Q: What are the two sequences?

A: The target is the thiamine biosynthesis protein ThiS from Bacillota, or possibly one domain of it: MKEVNIKLCIPFKSEYTNKNIKFEVESSEEFEKKLIEFFFHNNLKEMIDSKTGFIKNIFAYVCNEKVYHNIKEIKLNNKNDLTIFAYILGG

The starting design is a 72-residue minibinder: QFFSDRVWKALFIHGLDKAGITGFTDEDADEFVRELLEAVRKAREENPNITDVEIQMIFNREFREAVRRKNQ

Here is the predicted structure of the unmutated complex.
Amino acid sequence: MKEVNIKLCIPFKSEYTNKNIKFEVESSEEFEKKLIEFFFHNNLKEMIDSKTGFIKNIFAYVCNEKVYHNIKEIKLNNKNDLTIFAYILGG
Amino acid sequence: QFFSDRVWKALFIHGLDKAGITGFTDEDADEFVRELLEAVRKAREENPNITDVEIQMIFNREFREAVRRKNQ
């Protein structure tokens, strides 16, 4: 089991803003699936691209001092601190 | 601290890649990080309870400004 502690740094209101969210997973595939399910069931559907069913591509993933474009690319250690960071490039 | 200088720099570089923007040097990225950290420092002086989302908004503002200046 690998522990993933998540902080959401996102531009919309949620009861999970500024809270740590903890997952226990065996793989990155399980992590992505559980995270999508969590977003869908916890009023965070704005994180999901409705056309693909995957997390929108406006985020960076900061995990263990590395920045990843894609959740699938994250190399999970036994304990991980992950921040999901939104780019807001319009304006 | 929210993120290290190394992580902020990587976020800047990844942001440029996501936006399809070229022409920034490694020196430009280092300058961005210095300016970002100064902006965050000033914001914290005004509001010691500044949130991670507010810091993200500062990042995005500084990112847009850096791109604007490069295109002058």

Q: Where do they meet?

A: The site spans target strands carrying C9, V62, V67, T83, F85 and A86, and loops carrying E65, H69, Y87 and I88. The binder covers it with its opening loop and its first and third helices. All structures here are computed, and each mutation's effect is inferred from a structure prediction model's interface score, not measured.

Q: What does F3→W do in the binder's opening loop?

A: It is predicted to diminish binding. Like phenylalanine, tryptophan lies against target V62, T83 and F85, but binder F2 loses target C9 and binder W8 loses target F85. The larger ring may fit only by displacing its neighbours.

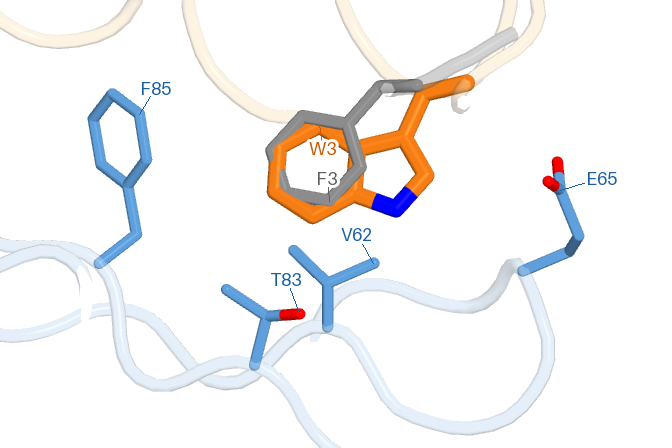
F3→W beside target V62, T83 and F85, with the old side chain gray, the new one orange and target residues blue. These views use one predicted model apiece and draw its polar contacts as dashes; only those that persist from model to model count as bonds in the text.

Q: And L11→P, in the first helix?

A: That is a large predicted loss. Leucine rests on target V62, V67 and F85 and makes a backbone hydrogen bond with target Y87. With proline, the binder cannot be placed reliably. Proline probably both distorts the helix and leaves the hydrophobic patch poorly filled.

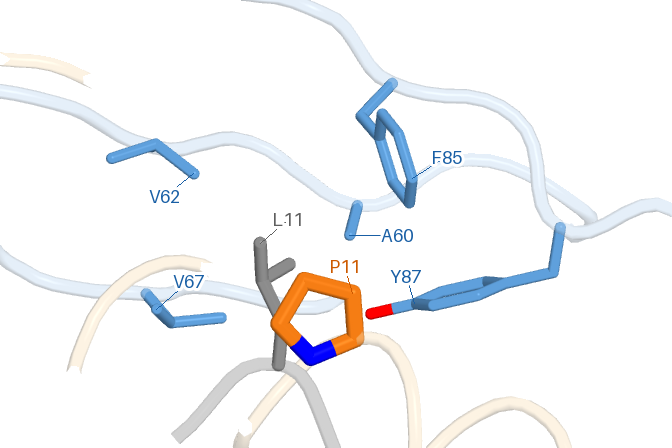
L11→P with target V62, V67, F85 and Y87.

Q: How does F2→M fare?

A: It is superior by the score and becomes the running best. Phenylalanine touches target C9, whereas methionine reaches target F85. Binder V53 takes up C9, and binder Q56 loses its hydrogen bond to the target's A86 backbone. A flexible hydrophobic chain may settle more easily at this edge.

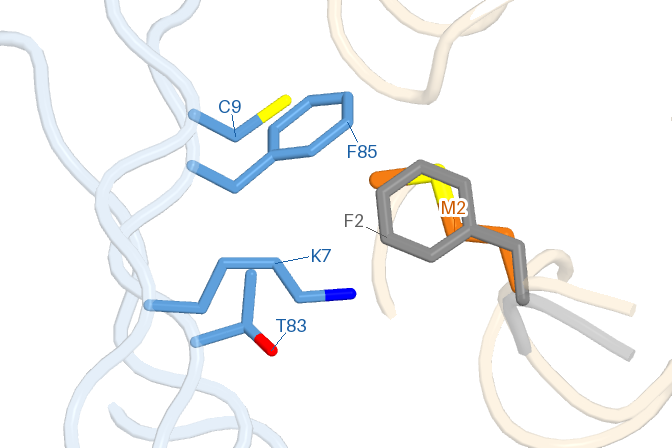
F2→M near target C9 and F85.

Q: With M2 in place, what about R64→K in the third helix?

A: The score is essentially unchanged, so arginine stays. Both long, positive side chains hydrogen-bond to the backbone of target I88. Lysine also touches target L89, to no evident benefit.

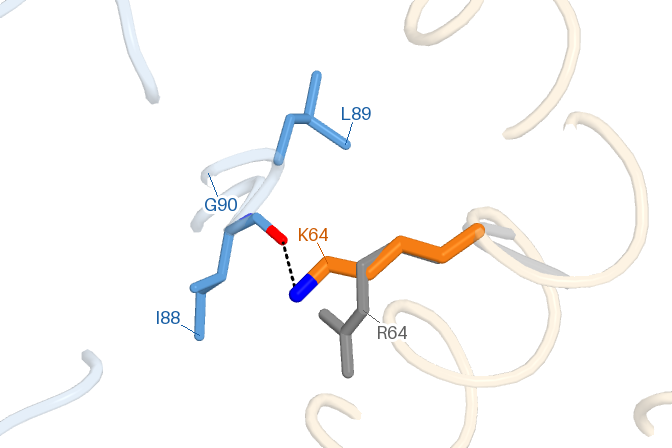
R64→K beside target I88 and L89.

Q: What comes of H14→W in the first helix?

A: The calculation disfavors it. Histidine nestles among target A60, V67, H69 and Y87 and hydrogen-bonds to H69. Tryptophan keeps V67 and H69 in reach, but bonds to the V67 backbone instead and leaves A60 and Y87. Binder G15 and K18 lose backbone hydrogen bonds with target Y87 and F59, although binder Q56 regains target A86. The bulk seems to disturb the helix's seating.

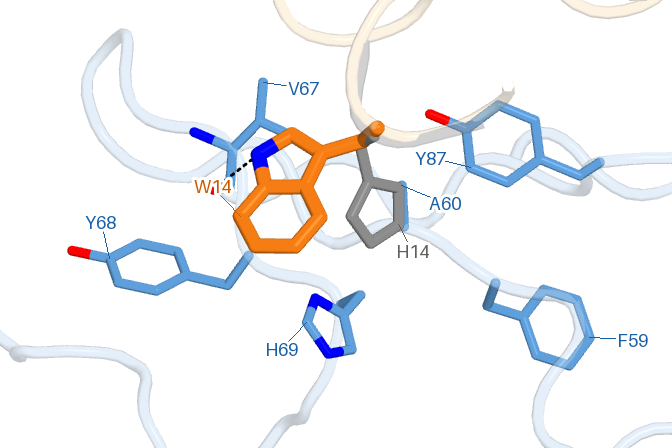
H14→W among target A60, V67, H69 and Y87.

Q: What happens with F3→L?

A: This design is predicted to bind much more weakly. Where the ring spans target V62, T83 and F85, leucine only grazes V62. The same G15 and K18 hydrogen bonds disappear from the binder, and a new contact between binder M57 and target I88 does not compensate. Hydrophobicity alone appears insufficient here.

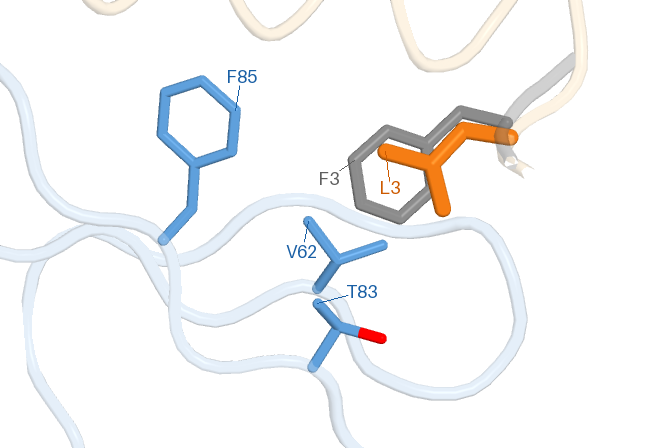
F3→L with target V62, T83 and F85.

Q: And L11→E?

A: It is far inferior by the score, and no dependable arrangement of the complex emerges. Glutamate would bring a charge into leucine's place against target V62, V67 and F85, probably at a high cost in lost hydration. Since glutamate suits helices, this suggests the hydrophobic side chain itself matters.

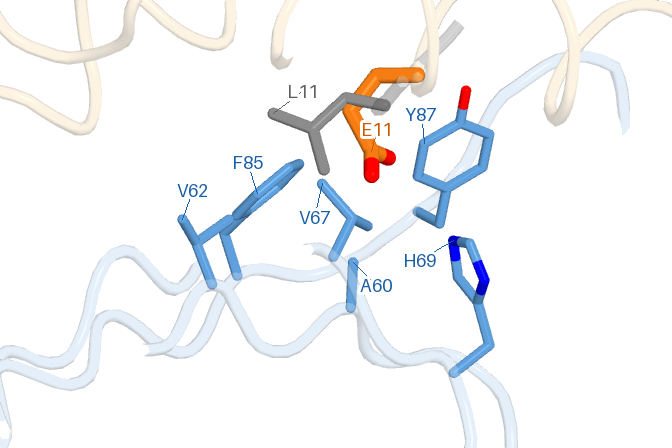
L11→E facing target V62, V67 and F85.

Q: What does F3→I give?

A: A large predicted loss. Isoleucine holds no lasting contact with the target, and binder M2 comes off target F85, though binder Q56 again bonds to target A86. A short, branched side chain probably cannot cover what the flat ring does.

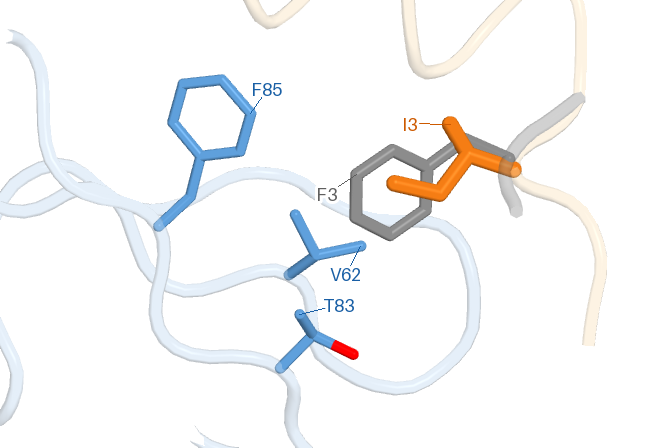
F3→I near target V62, T83 and F85.

Q: How about F59→L, in the binder's third helix?

A: It is strongly disfavored by the calculation. Phenylalanine meets both target F85 and Y87, while leucine retains only F85. Binder L11 also loses F85, and binder G15 and N60 lose backbone hydrogen bonds with target Y87 and A86. Contacts gained by binder Q56 and R64 do not offset this. The ring plausibly braces both helices against the target's aromatic pair.

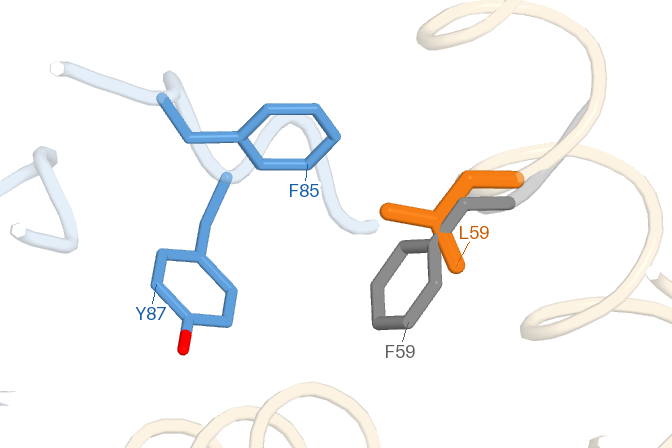
F59→L against target F85 and Y87.

Q: Where does F3→N land?

A: Far below the running best by the score. Asparagine just brushes target V62 and misses T83 and F85. Binder G15 loses its bond with target Y87, while binder Q56 recovers target A86. A small polar amide seems a poor match for this largely nonpolar surface.

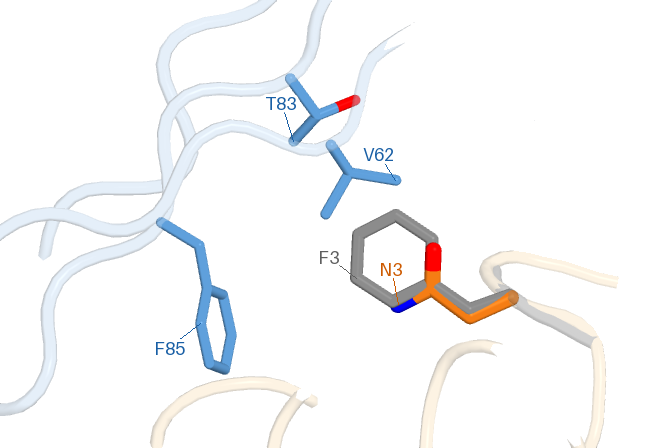
F3→N with target V62, T83 and F85.

Q: What is the result of H14→V?

A: It is predicted to boost binding, and this design is the new running best. Valine gives up histidine's contact with target A60 and its hydrogen bond to H69, but still fits against V67, H69 and Y87. Binder K18 gains a bond to the target's H69 backbone. Taken with tryptophan, this suggests that a compact fit matters more here than a side-chain hydrogen bond.

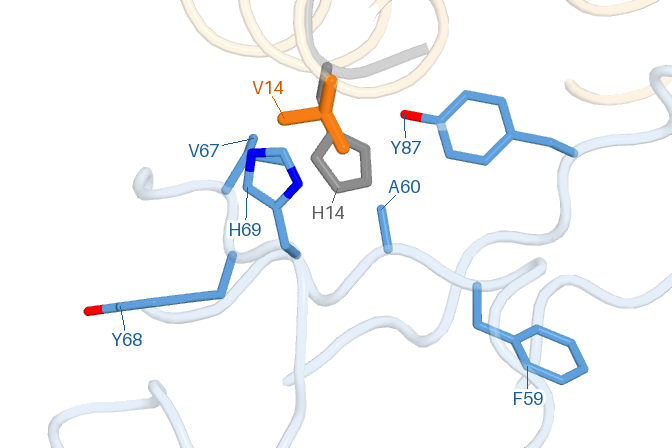
H14→V among target V67, H69 and Y87.

Q: On top of M2 and V14, what does N60→Q do?

A: It makes no appreciable difference to the score and is not kept. Asparagine bonds to the backbones of target A86 and I88 and touches Y87, while the longer glutamine engages only I88. Binder V14, K18 and V53 also shed contacts. The contacts do not explain why these losses cost so little.

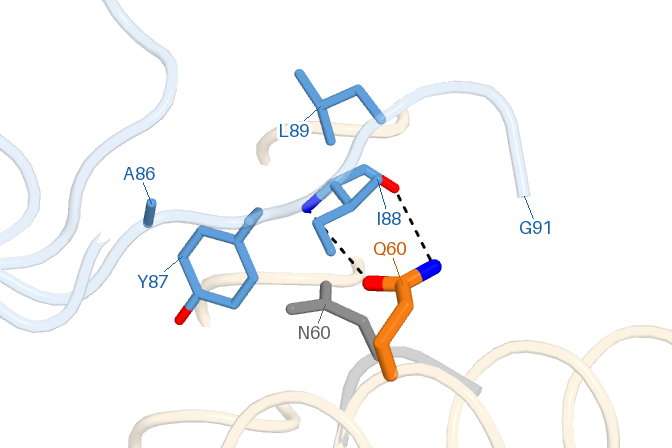
N60→Q beside target A86, Y87 and I88.

Q: And D52→E, also in the third helix?

A: The prediction is level, so aspartate remains. Either acid forms a salt bridge with target K7, and glutamate also lies along that side chain. Binder R6 pairs with target E65, while binder V53 leaves target C9. With the charge preserved, length seems to matter little.

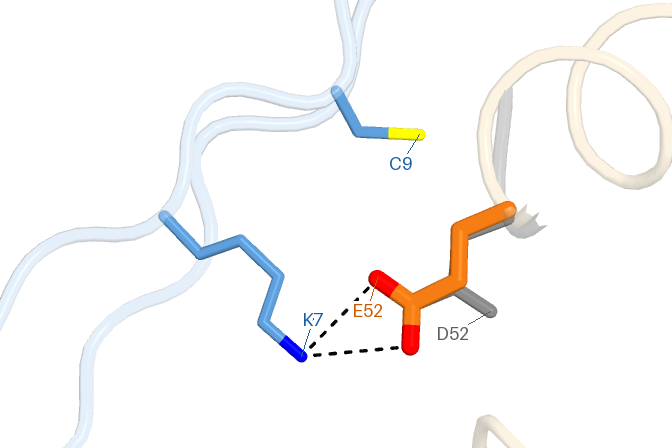
D52→E next to target K7.

Q: How does F3→Y compare?

A: It is predicted to bind more weakly. Tyrosine keeps target V62 and F85 but loses T83. Its hydroxyl finds no hydrogen-bond partner on the target and may nudge the ring out of position.

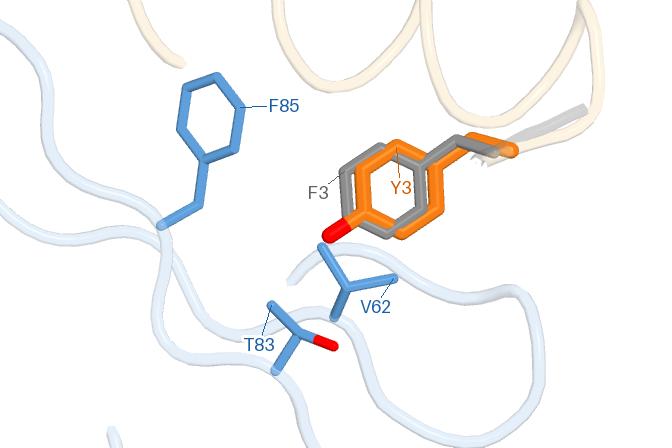
F3→Y with target V62, T83 and F85.

Q: What about F3→D?

A: Predicted binding falls sharply. Aspartate forms no persistent contact in place of those with target V62, T83 and F85, and binder S4 loses its hydrogen bond to target E65. It lacks the ring's surface, and its charge may also be unwelcome near E65.

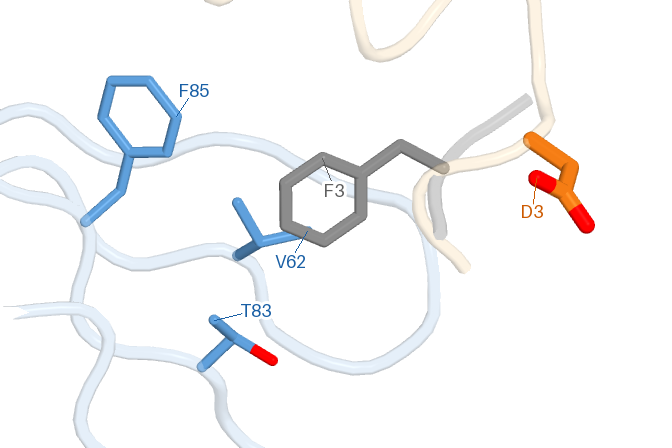
F3→D near target V62, T83 and F85.

Q: What does Q56→S do in the third helix?

A: It brings a predicted gain and joins the running best. Glutamine hydrogen-bonds to the backbones of target C9 and A86 and also touches F85. Serine keeps only the F85 contact. Binder M57 now reaches target P11, while binder V53 leaves target C9. The smaller residue may let the helix settle more comfortably, outweighing the lost bonds.

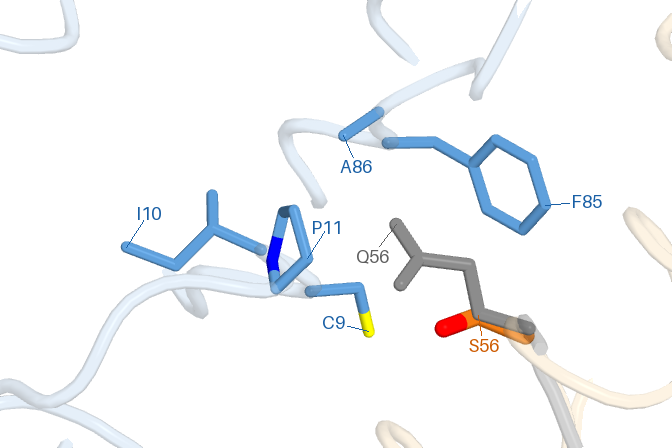
Q56→S near target C9, P11, F85 and A86.

Q: And V7→I, in the first helix?

A: The calculation has no real preference, so valine stays. Isoleucine adds target V67 to valine's contacts with V62 and E65, and binder R6 and K18 gain contacts too. However, binder V14 loses V67 and binder S4 loses its bond to E65. These changes may simply cancel.

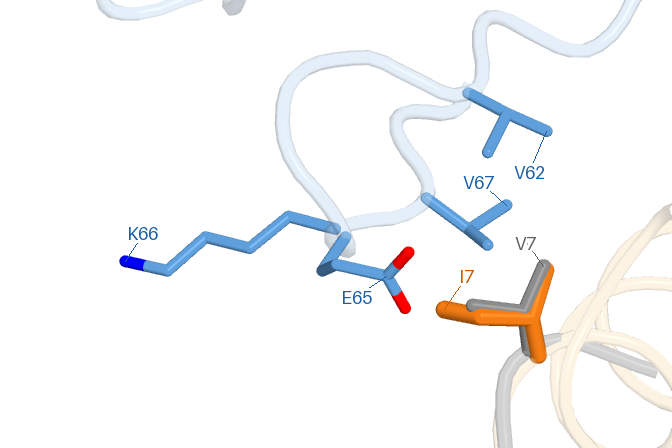
V7→I beside target V62, E65 and V67.

Q: Which design is best overall?

A: The one carrying F2→M/H14→V/Q56→S. It is far superior to the start by the score, and its interface is predicted with confidence, although M2's contact with target F85 is no longer evident. Its sequence is: QMFSDRVWKALFIVGLDKAGITGFTDEDADEFVRELLEAVRKAREENPNITDVEISMIFNREFREAVRRKNQ

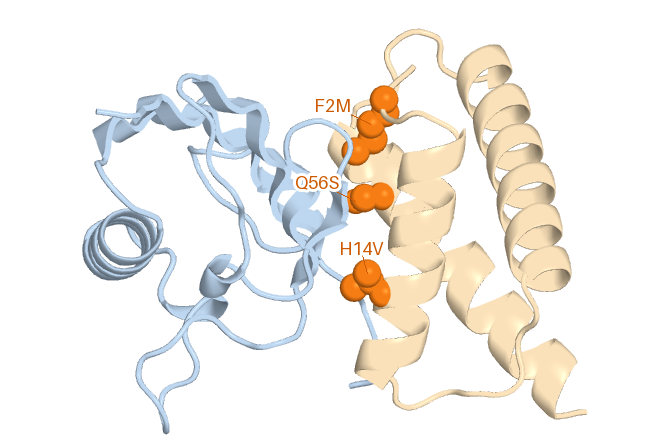
The final complex, with the target pale blue, the binder pale orange and the side chains of F2→M/H14→V/Q56→S as orange spheres.

Q: What does this target want from a binder?

A: The predictions favor hydrophobic cover for target V62, V67, F85 and Y87, carried chiefly by binder F3, L11 and F59. Position 3 does best with phenylalanine: other aromatics cost something, and the aliphatic, polar and acidic replacements cost much more. Leucine suits position 11, and position 59 prefers a ring that meets both target F85 and Y87.

Around this core, the calculation favors methionine at binder position 2, compact valine at 14 and small serine at 56, the last two despite losing hydrogen bonds. Binder S4, G15, D17, K18 and N60 supply polar contacts, and conservative swaps at 7, 52, 60 and 64 are about neutral. The predictions argue against proline or an acid at 11, tryptophan at 14, and giving up the phenylalanine at 3 or 59.